User: The target is 2-hydroxy-3-oxopropionate reductase, or possibly one domain of it: MIVLPPSPDGGREVTIHGERAGTAYSLFDVMEYLHRAGLPAEDMAVDDPELIEWRGGGPYDWDGSA

The starting binder is an antibody Fv: VH: QVQLVQSGAEVKKPGASVKVSCKGSGYTFTDSYIHWVRQAPGQRLEWIGEIDVSDGYTKYNQKFKGRVTLTVDISASTAYMELSSLRSEDTAVYYCARLPWWSRSKYLDIWGQGTLVTVSS VL: DVVMTQSPLSLPVTPGEPASISCRSSQSRLSKIYSTPLNWYLQKPGQSPQLLIYGVSNRASGVPDRFSGSGSGTDFTLKISRVEAEDVGVYYCMQLSVPQSTFGQGTKVEIK

This is the structural model for those sequences.
Amino acid sequence: MIVLPPSPDGGREVTIHGERAGTAYSLFDVMEYLHRAGLPAEDMAVDDPELIEWRGGGPYDWDGSA
Amino acid sequence: QVQLVQSGAEVKKPGASVKVSCKGSGYTFTDSYIHWVRQAPGQRLEWIGEIDVSDGYTKYNQKFKGRVTLTVDISASTAYMELSSLRSEDTAVYYCARLPWWSRSKYLDIWGQGTLVTVSS
Amino acid sequence: DVVMTQSPLSLPVTPGEPASISCRSSQSRLSKIYSTPLNWYLQKPGQSPQLLIYGVSNRASGVPDRFSGSGSGTDFTLKISRVEAEDVGVYYCMQLSVPQSTFGQGTKVEIK
Repeated sequence: MIVLPPSPDGGREVTIHGERAGTAYSLFDVMEYLHRAGLPAEDMAVDDPELIEWRGGGPYDWDGSA
Repeated sequence: QVQLVQSGAEVKKPGASVKVSCKGSGYTFTDSYIHWVRQAPGQRLEWIGEIDVSDGYTKYNQKFKGRVTLTVDISASTAYMELSSLRSEDTAVYYCARLPWWSRSKYLDIWGQGTLVTVSS
Repeated sequence: DVVMTQSPLSLPVTPGEPASISCRSSQSRLSKIYSTPLNWYLQKPGQSPQLLIYGVSNRASGVPDRFSGSGSGTDFTLKISRVEAEDVGVYYCMQLSVPQSTFGQGTKVEIK
């Protein structure tokens, strides 16, 4: 899963295997996209680079600042 | 003004099906989920399921899986809940409620007025 | 199965006195790593539910400051600092969760 940088409205585009999964506005939405993809949506570290690649900010940056 | 308006009360016999509609207005309907919740007389609120309006993805309370179907008609800005094989225990008020995508905080912010479904022989 | 357990289920109060409602989640993996969608609703007699508190502690628009929410992990609390007559109804906690969302049993608040 790839999470793109926050847009000015705070939304981040999410892709899975090169296809758009949707827009996320919080970590809850990211966990929803993992679940839809049949991936474990557990309390695992959101900083696992083999599961989620964060671009333009970490998992805790949702306000549009890098 | 943002609102959800549901279809009117229904009386059904056991074994029948019911389809409740929920029309959204005053906002971009596709930028939301619609949740369905019921309340039997004197009982607690019970979550039935949800549908992502943009693509039709659904999640169901396992208690209702196999009997409930959630759909949307984007062109009519309307969500539907169909409950099949009705029993007397399905007599309840059925609510729809909106979960907006754009919010960092997730909550059901707008509720429909409710639809009474009565199942009696 | 996530179960949300409220206490008490019935809460008679005298106007002007405080009230406190607890909500406990059976699922202990509610992490501080991501925002817990734990919300409180009031259903007044004959009405649809209405949002009071979202994200554990944030008051919805138009909700008086006598309402406050707190908690973390599995234990959450709604407080009314001074109950008024219009506060009667059934209070529900709700957790939006994956794979499914859950309401508590409700707490009926009434004037004694």

Where do they meet?

Advisor: The antibody loops surround a helix bearing F28, D29, E32, H35 and R36, and also reach D43 and W62. Target residues have no prefix, while H: and L: mark the binder's heavy and light chains, each numbered sequentially. All structures and outcomes here come from comparing computed models, not from measurements.

User: H:R104 rests against W62 and hydrogen-bonds to its backbone. Suppose H:R104F were present. Would the antibody become a poorer binder?

Advisor: Yes, it is predicted to be poorer, so the starting design remains the parent, the best so far. The variant cannot be placed reliably, but phenylalanine's inability to form that hydrogen bond may matter.

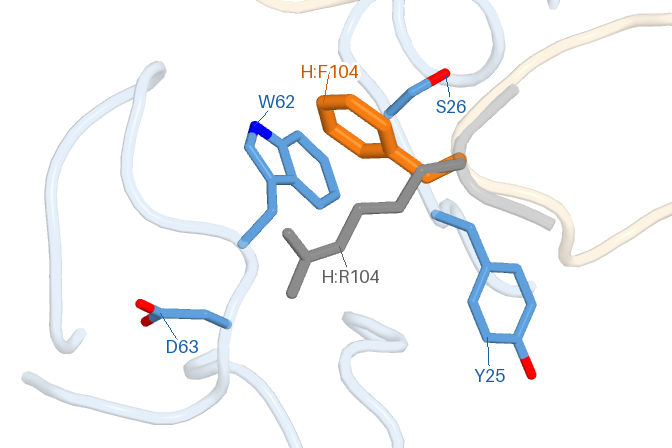
H:R104F laid onto the parent's pose near Y25, W62 and D63, with the old side chain gray, the new one orange and target residues blue. Here and below, any dashes link polar atoms that lie close in one sampled model; the text follows the consensus of the predictions, so the two can differ.

User: H:K106 lies against F28 and forms a salt bridge with D29. Is H:K106W beneficial, detrimental or neutral?

Advisor: Detrimental, by prediction, and the parent stays. No dependable pose emerges, though tryptophan would remove the charge pairing and might crowd the helix.

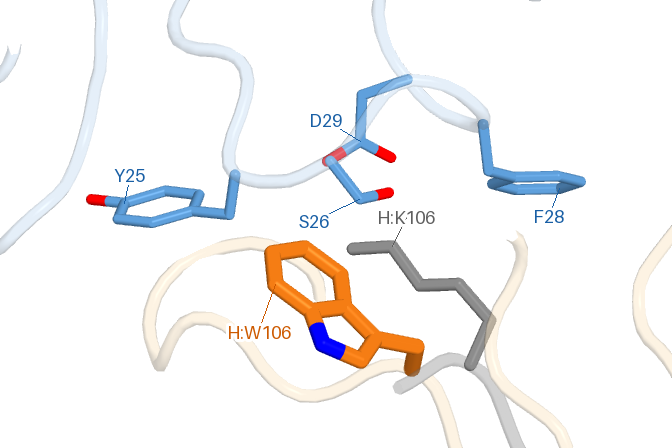
H:K106W beside F28 and D29.

User: L:P37 and L:L96 both touch F28. Summarise the binding consequence of L:P37Y with L:L96F.

Advisor: Greatly enhanced predicted binding, making this the new parent. Both new rings meet F28, the L:K32 backbone gains a hydrogen bond to D43, and L:I33 reaches L27 and M31. Fuller enclosure of F28 probably helps, but this trial cannot divide the credit.

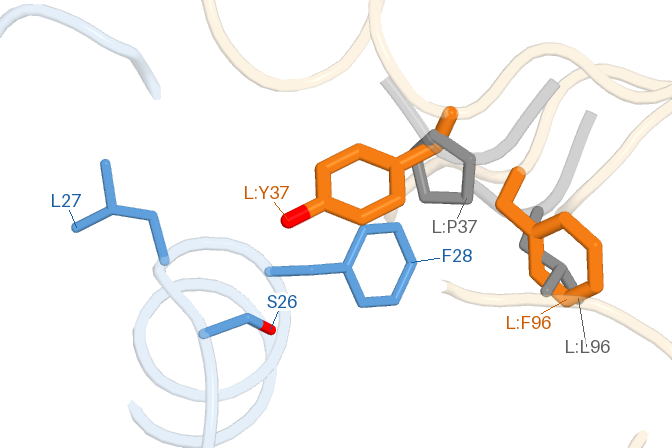
L:P37Y and L:L96F with S26, L27 and F28.

User: L:Y34 contacts F28 and M31 and hydrogen-bonds to the A41 backbone, while L:S97 grazes F28. Does L:Y34R with L:S97T affect binding?

Advisor: It seems to: modelled binding weakens sharply, and neither is kept. The pose is uncertain. Replacing a ring with a charge beside hydrophobic residues is a plausible cause, although L:S97T may contribute.

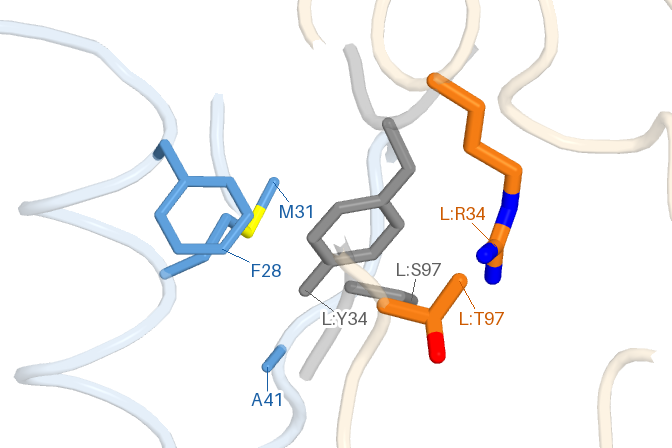
L:Y34R and L:S97T laid onto the parent's pose near F28, M31 and A41.

User: H:K106 still meets F28 and D29, and L:I33 sits against L27, M31 and D43. Evaluate the effect of H:K106Y with L:I33F on affinity.

Advisor: Predicted affinity decreases greatly, so the parent stands. There is no trustworthy pose to inspect, but a lost salt bridge and the bulk of the new rings could each hurt.

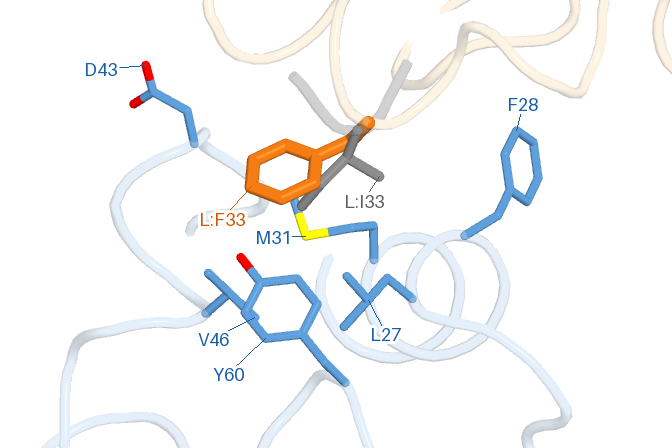
L:I33F among L27, M31, D43 and V46.

User: L:R29 only brushes E42. With L:R29K, plus L:I33Y at that same L27, M31 and D43 patch, does the antibody hold on as well as before?

Advisor: No, it is expected to hold on less well, and the pair is dropped. L:K29 touches D43 and forms a salt bridge with D47, but L:Y33 retains only L27. The pose shifts, taking H:R104 away from W62 and D63. Tyrosine may fit the patch less well than isoleucine.

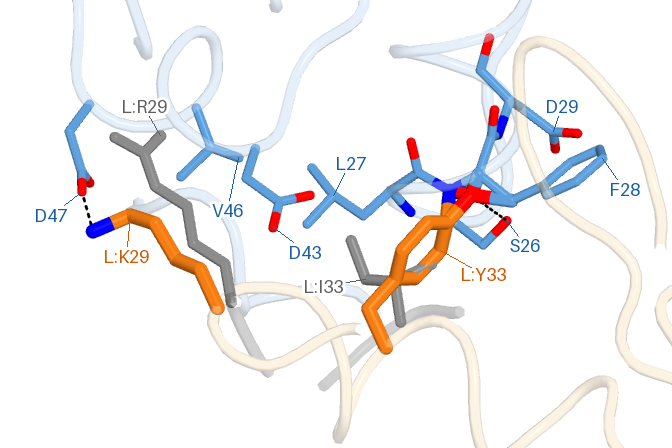
L:I33Y and L:R29K near L27, D43 and D47, with the parent laid onto the new pose.

User: L:Y37 and L:F96 both lean on F28. Suppose L:Y37F and L:F96L were present. Would binding be poorer?

Advisor: No, it is predicted to be about as good, and the parent is unchanged. Both replacements still touch F28. This variant differs from the start only by phenylalanine at L:37, which suggests that a ring there supplies most of the earlier gain and needs no hydroxyl.

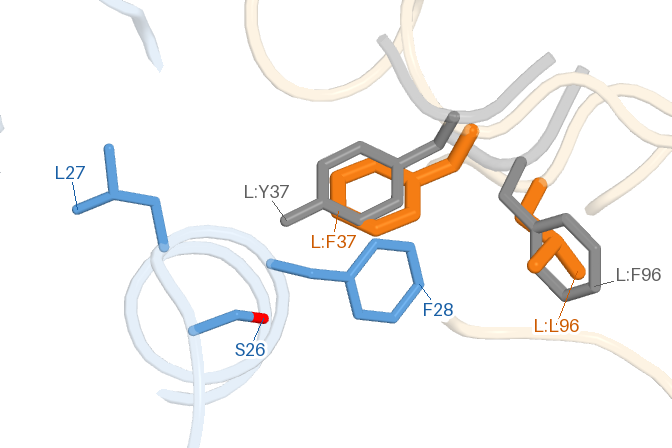
L:Y37F and L:F96L with S26, L27 and F28.

User: L:R29 skims E42, and the L:K32 backbone hydrogen-bonds to D43. Choose a label for L:R29S with L:K32E: beneficial, detrimental or neutral.

Advisor: Neutral in the prediction, so neither is adopted. L:S29 hydrogen-bonds to D43, L:E32 to Y60 and H:Y57 to H35, while H:Y33 loses its bond to R36 and H:R104 leaves W62. Gains and losses may cancel.

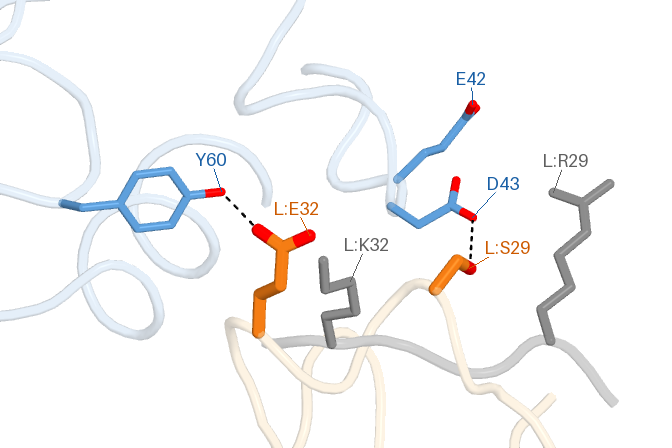
L:K32E and L:R29S with E42, D43 and Y60.

User: L:I33 nestles against L27, M31 and D43. What is the binding consequence of L:I33E alone?

Advisor: Reduced computed binding, so isoleucine stays. Glutamate keeps only the L27 contact, and the pose shifts. A carboxylate probably suits neither the hydrophobic side chains nor the acidic D43.

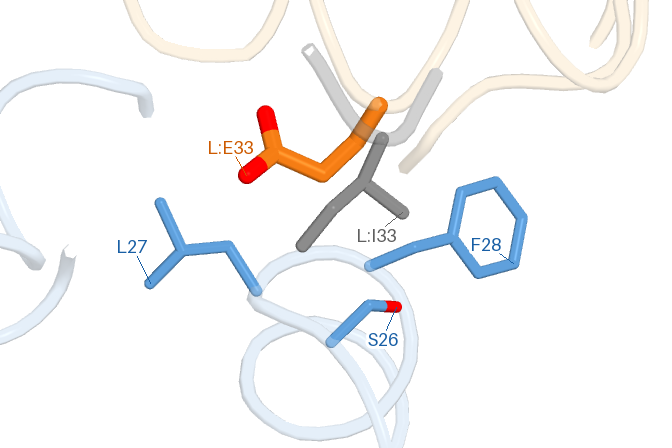
L:I33E near S26, L27 and F28, with the parent laid onto the new pose.

User: L:S31 hydrogen-bonds to D43, and L:F96 touches F28. Tell me whether L:S31G with L:F96P affects binding.

Advisor: It appears to: predicted binding is much weaker, and both are discarded. The antibody has no convincing placement. Glycine removes the bonding hydroxyl and proline may distort its loop, so either could be responsible.

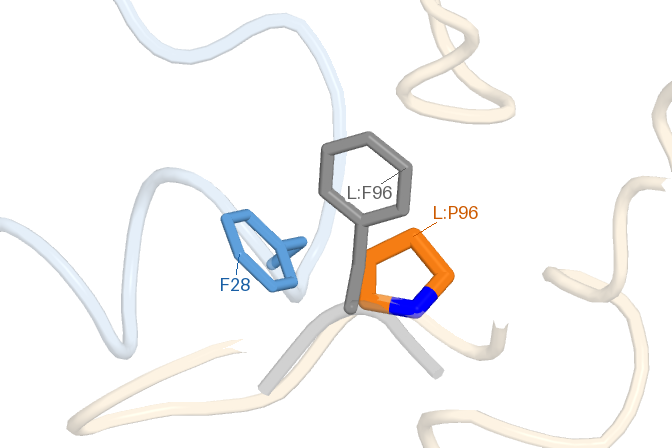
L:F96P beside F28.

User: H:R104 touches W62 and D63 and bonds to the W62 backbone, while L:Y37 meets F28. How does H:R104L with L:Y37N affect affinity?

Advisor: Modelled affinity decreases, and the parent is retained. H:L104 contacts S26 and W62 without the hydrogen bond, L:N37 still reaches F28, and L:Y34 loses its bond to A41. Both the missing bonds and thinner cover for F28 could contribute.

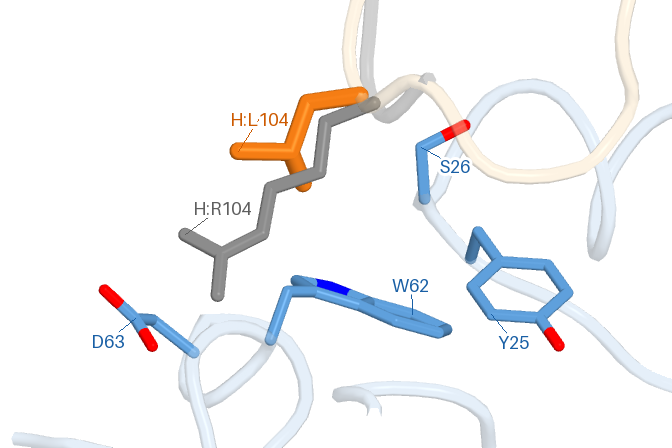
H:R104L with S26, W62 and D63.

User: H:W102 makes only glancing contact with Y25. Does the H:W102R variant hold on as well as before?

Advisor: Yes, and even better by prediction, so it becomes the parent. H:R102 lies against Y25, hydrogen-bonds to it and forms a salt bridge with D9. Its reach and positive charge apparently engage partners that tryptophan leaves unused.

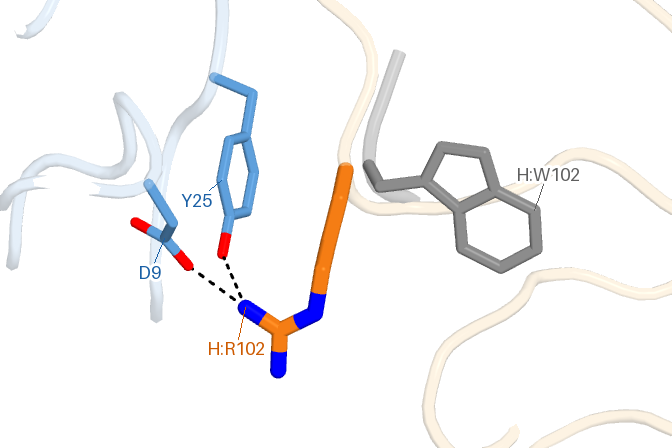
H:W102R with D9 and Y25.

User: H:K59 lies against E32 in a salt bridge, and L:F96 contacts F28. Suppose H:K59L and L:F96L were present. Would this be a poorer binder?

Advisor: No, a better one in the models, and both carry forward. H:L59 just grazes E32 and H35, and L:L96 keeps touching F28. L:Y34 and L:V98 gain packing against A41, as does L:P99 against H35. Closer seating of the light chain may outweigh the lost salt bridge, though neither mutation is tested alone.

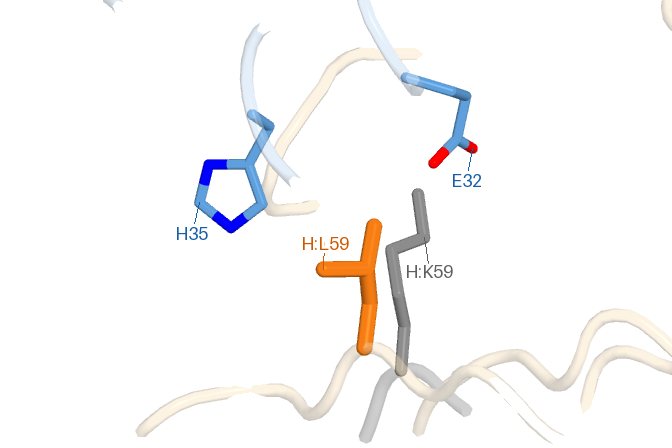
H:K59L with E32 and H35.

User: L:L96 now rests on F28. Would you label L:L96Q beneficial, detrimental or neutral?

Advisor: Detrimental to predicted binding, so leucine remains. Glutamine still meets F28, but L:Y34 and L:V98 lose their packing with A41. A polar amide is probably a poorer neighbour for the ring than leucine or phenylalanine.

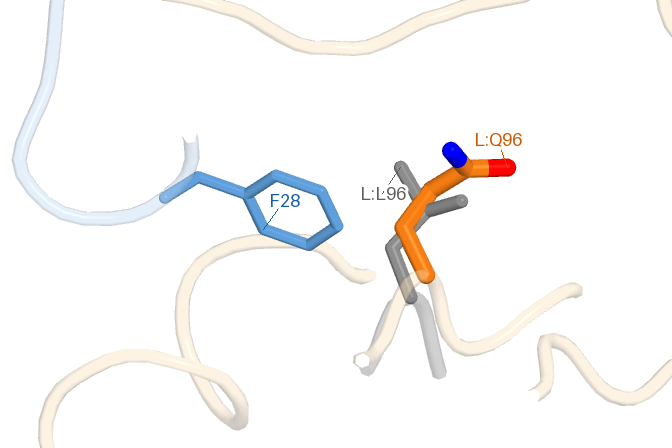
L:L96Q beside F28.

User: H:L59 lightly touches E32 and H35, and L:S31 hydrogen-bonds to D43. Does H:L59V with L:S31T change binding?

Advisor: It seems to: computed binding weakens, and the parent stays. H:V59 only skims E32, while L:T31 keeps the hydrogen bond and adds packing against E42 and D43. These contacts do not explain the decline.

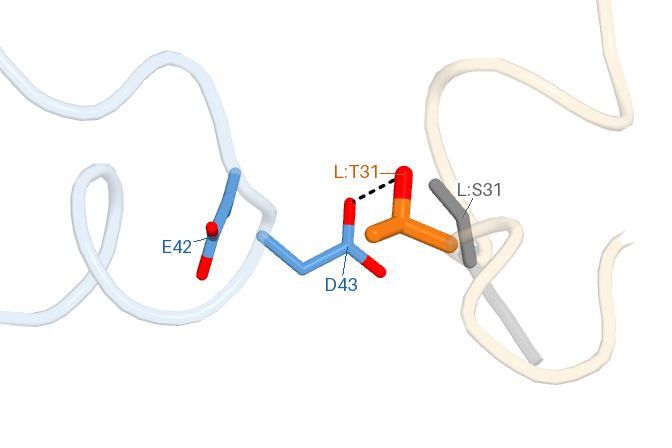
L:S31T with E42 and D43.

User: L:Y37 sits against F28. Evaluate the effect of L:Y37K on affinity.

Advisor: Predicted affinity decreases, so tyrosine is kept. Lysine also touches F28, but L:Y34 loses its packing with A41. A flexible, charged chain likely covers F28 less well than a ring does.

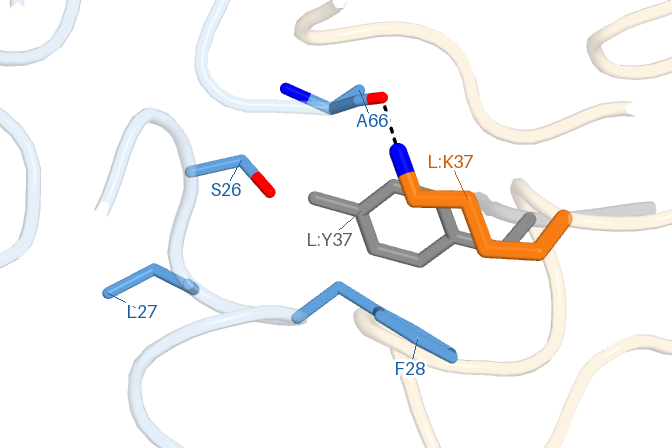
L:Y37K with S26, L27, F28 and A66.

User: H:R104 now touches W62 and forms a salt bridge with D63, while L:R29 brushes E42. With H:R104E and L:R29S, does the antibody hold on as well?

Advisor: No, its modelled hold is weaker, and neither is retained. H:E104 scarcely reaches Y25, S26 and W62, L:S29 has no consistent partner, and L:Y34 lets go of A41. Charge reversal near D63 is the likelier cause, since L:R29S also appears in a neutral pair, but it is not isolated.

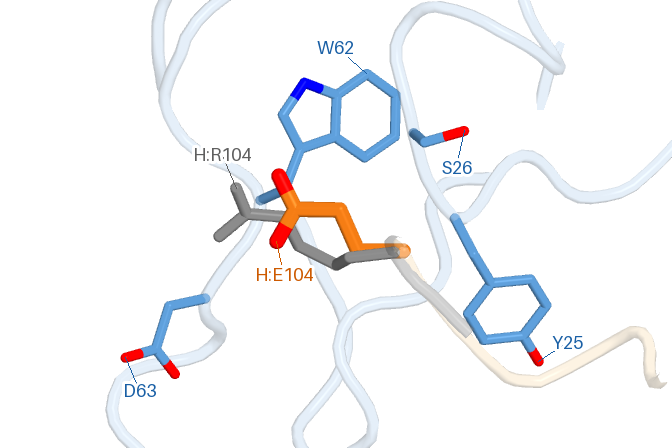
H:R104E with Y25, S26, W62 and D63.

User: H:R102 engages D9 and Y25, and L:I33 contacts L27, M31, D43 and V46. Summarise the consequence of H:R102V with L:I33M.

Advisor: Reduced predicted binding, leaving the parent in place. H:V102 touches Y25 but makes neither the salt bridge nor the hydrogen bond. L:M33 keeps only L27 and M31, and L:S31 and L:K32 lose their bonds to D43. Losses on either chain could account for it.

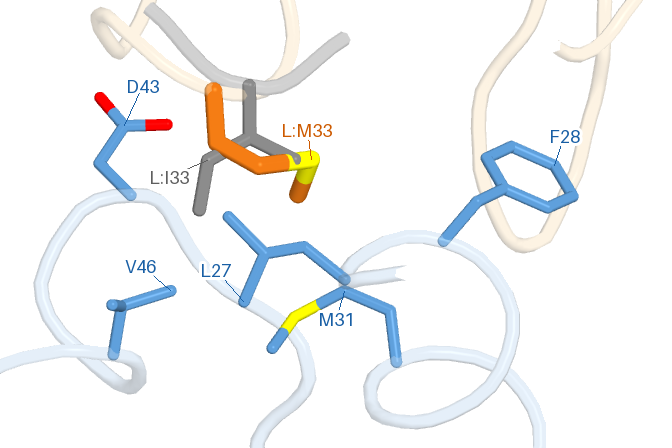
L:I33M among L27, M31, D43 and V46.

User: Which design ranks highest overall?

Advisor: The one carrying H:K59L, H:W102R and L:P37Y, with L:96 back at its starting leucine: VH: QVQLVQSGAEVKKPGASVKVSCKGSGYTFTDSYIHWVRQAPGQRLEWIGEIDVSDGYTLYNQKFKGRVTLTVDISASTAYMELSSLRSEDTAVYYCARLPWRSRSKYLDIWGQGTLVTVSS VL: DVVMTQSPLSLPVTPGEPASISCRSSQSRLSKIYSTYLNWYLQKPGQSPQLLIYGVSNRASGVPDRFSGSGSGTDFTLKISRVEAEDVGVYYCMQLSVPQSTFGQGTKVEIK

Its predicted binding is far better than that of the starting design, and confidence in the modelled interface is moderate.

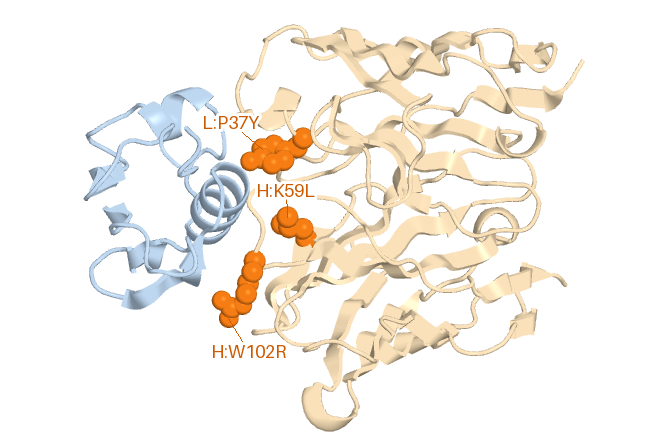
The whole final complex, with the target pale blue, the binder pale orange and side chains that differ from the start as orange spheres.

User: What does this target want from a binder?

Advisor: The predictions favor hydrophobic cover around F28 and M31. That means tyrosine or phenylalanine at L:37 and leucine or phenylalanine at L:96, supported by L:Y34 and L:V98. Isoleucine at L:33 suits the patch formed by L27, M31 and V46, with L:S31 hydrogen-bonding to nearby D43.

Around that core, they favor complementary charges: H:R102 for D9, H:R104 for D63 and H:K106 for D29, each also lying against an aromatic target residue. H:D52 and H:D55 pair with R36, though no trial tests them. Not every salt bridge is needed, since the best design has leucine at H:59 beside E32.

The models argue against charged or amide side chains in the hydrophobic core, and against removing the positive charges at H:102, H:104 and H:106. On the less certain evidence of paired mutations, they also disfavor rings at L:33 and proline at L:96.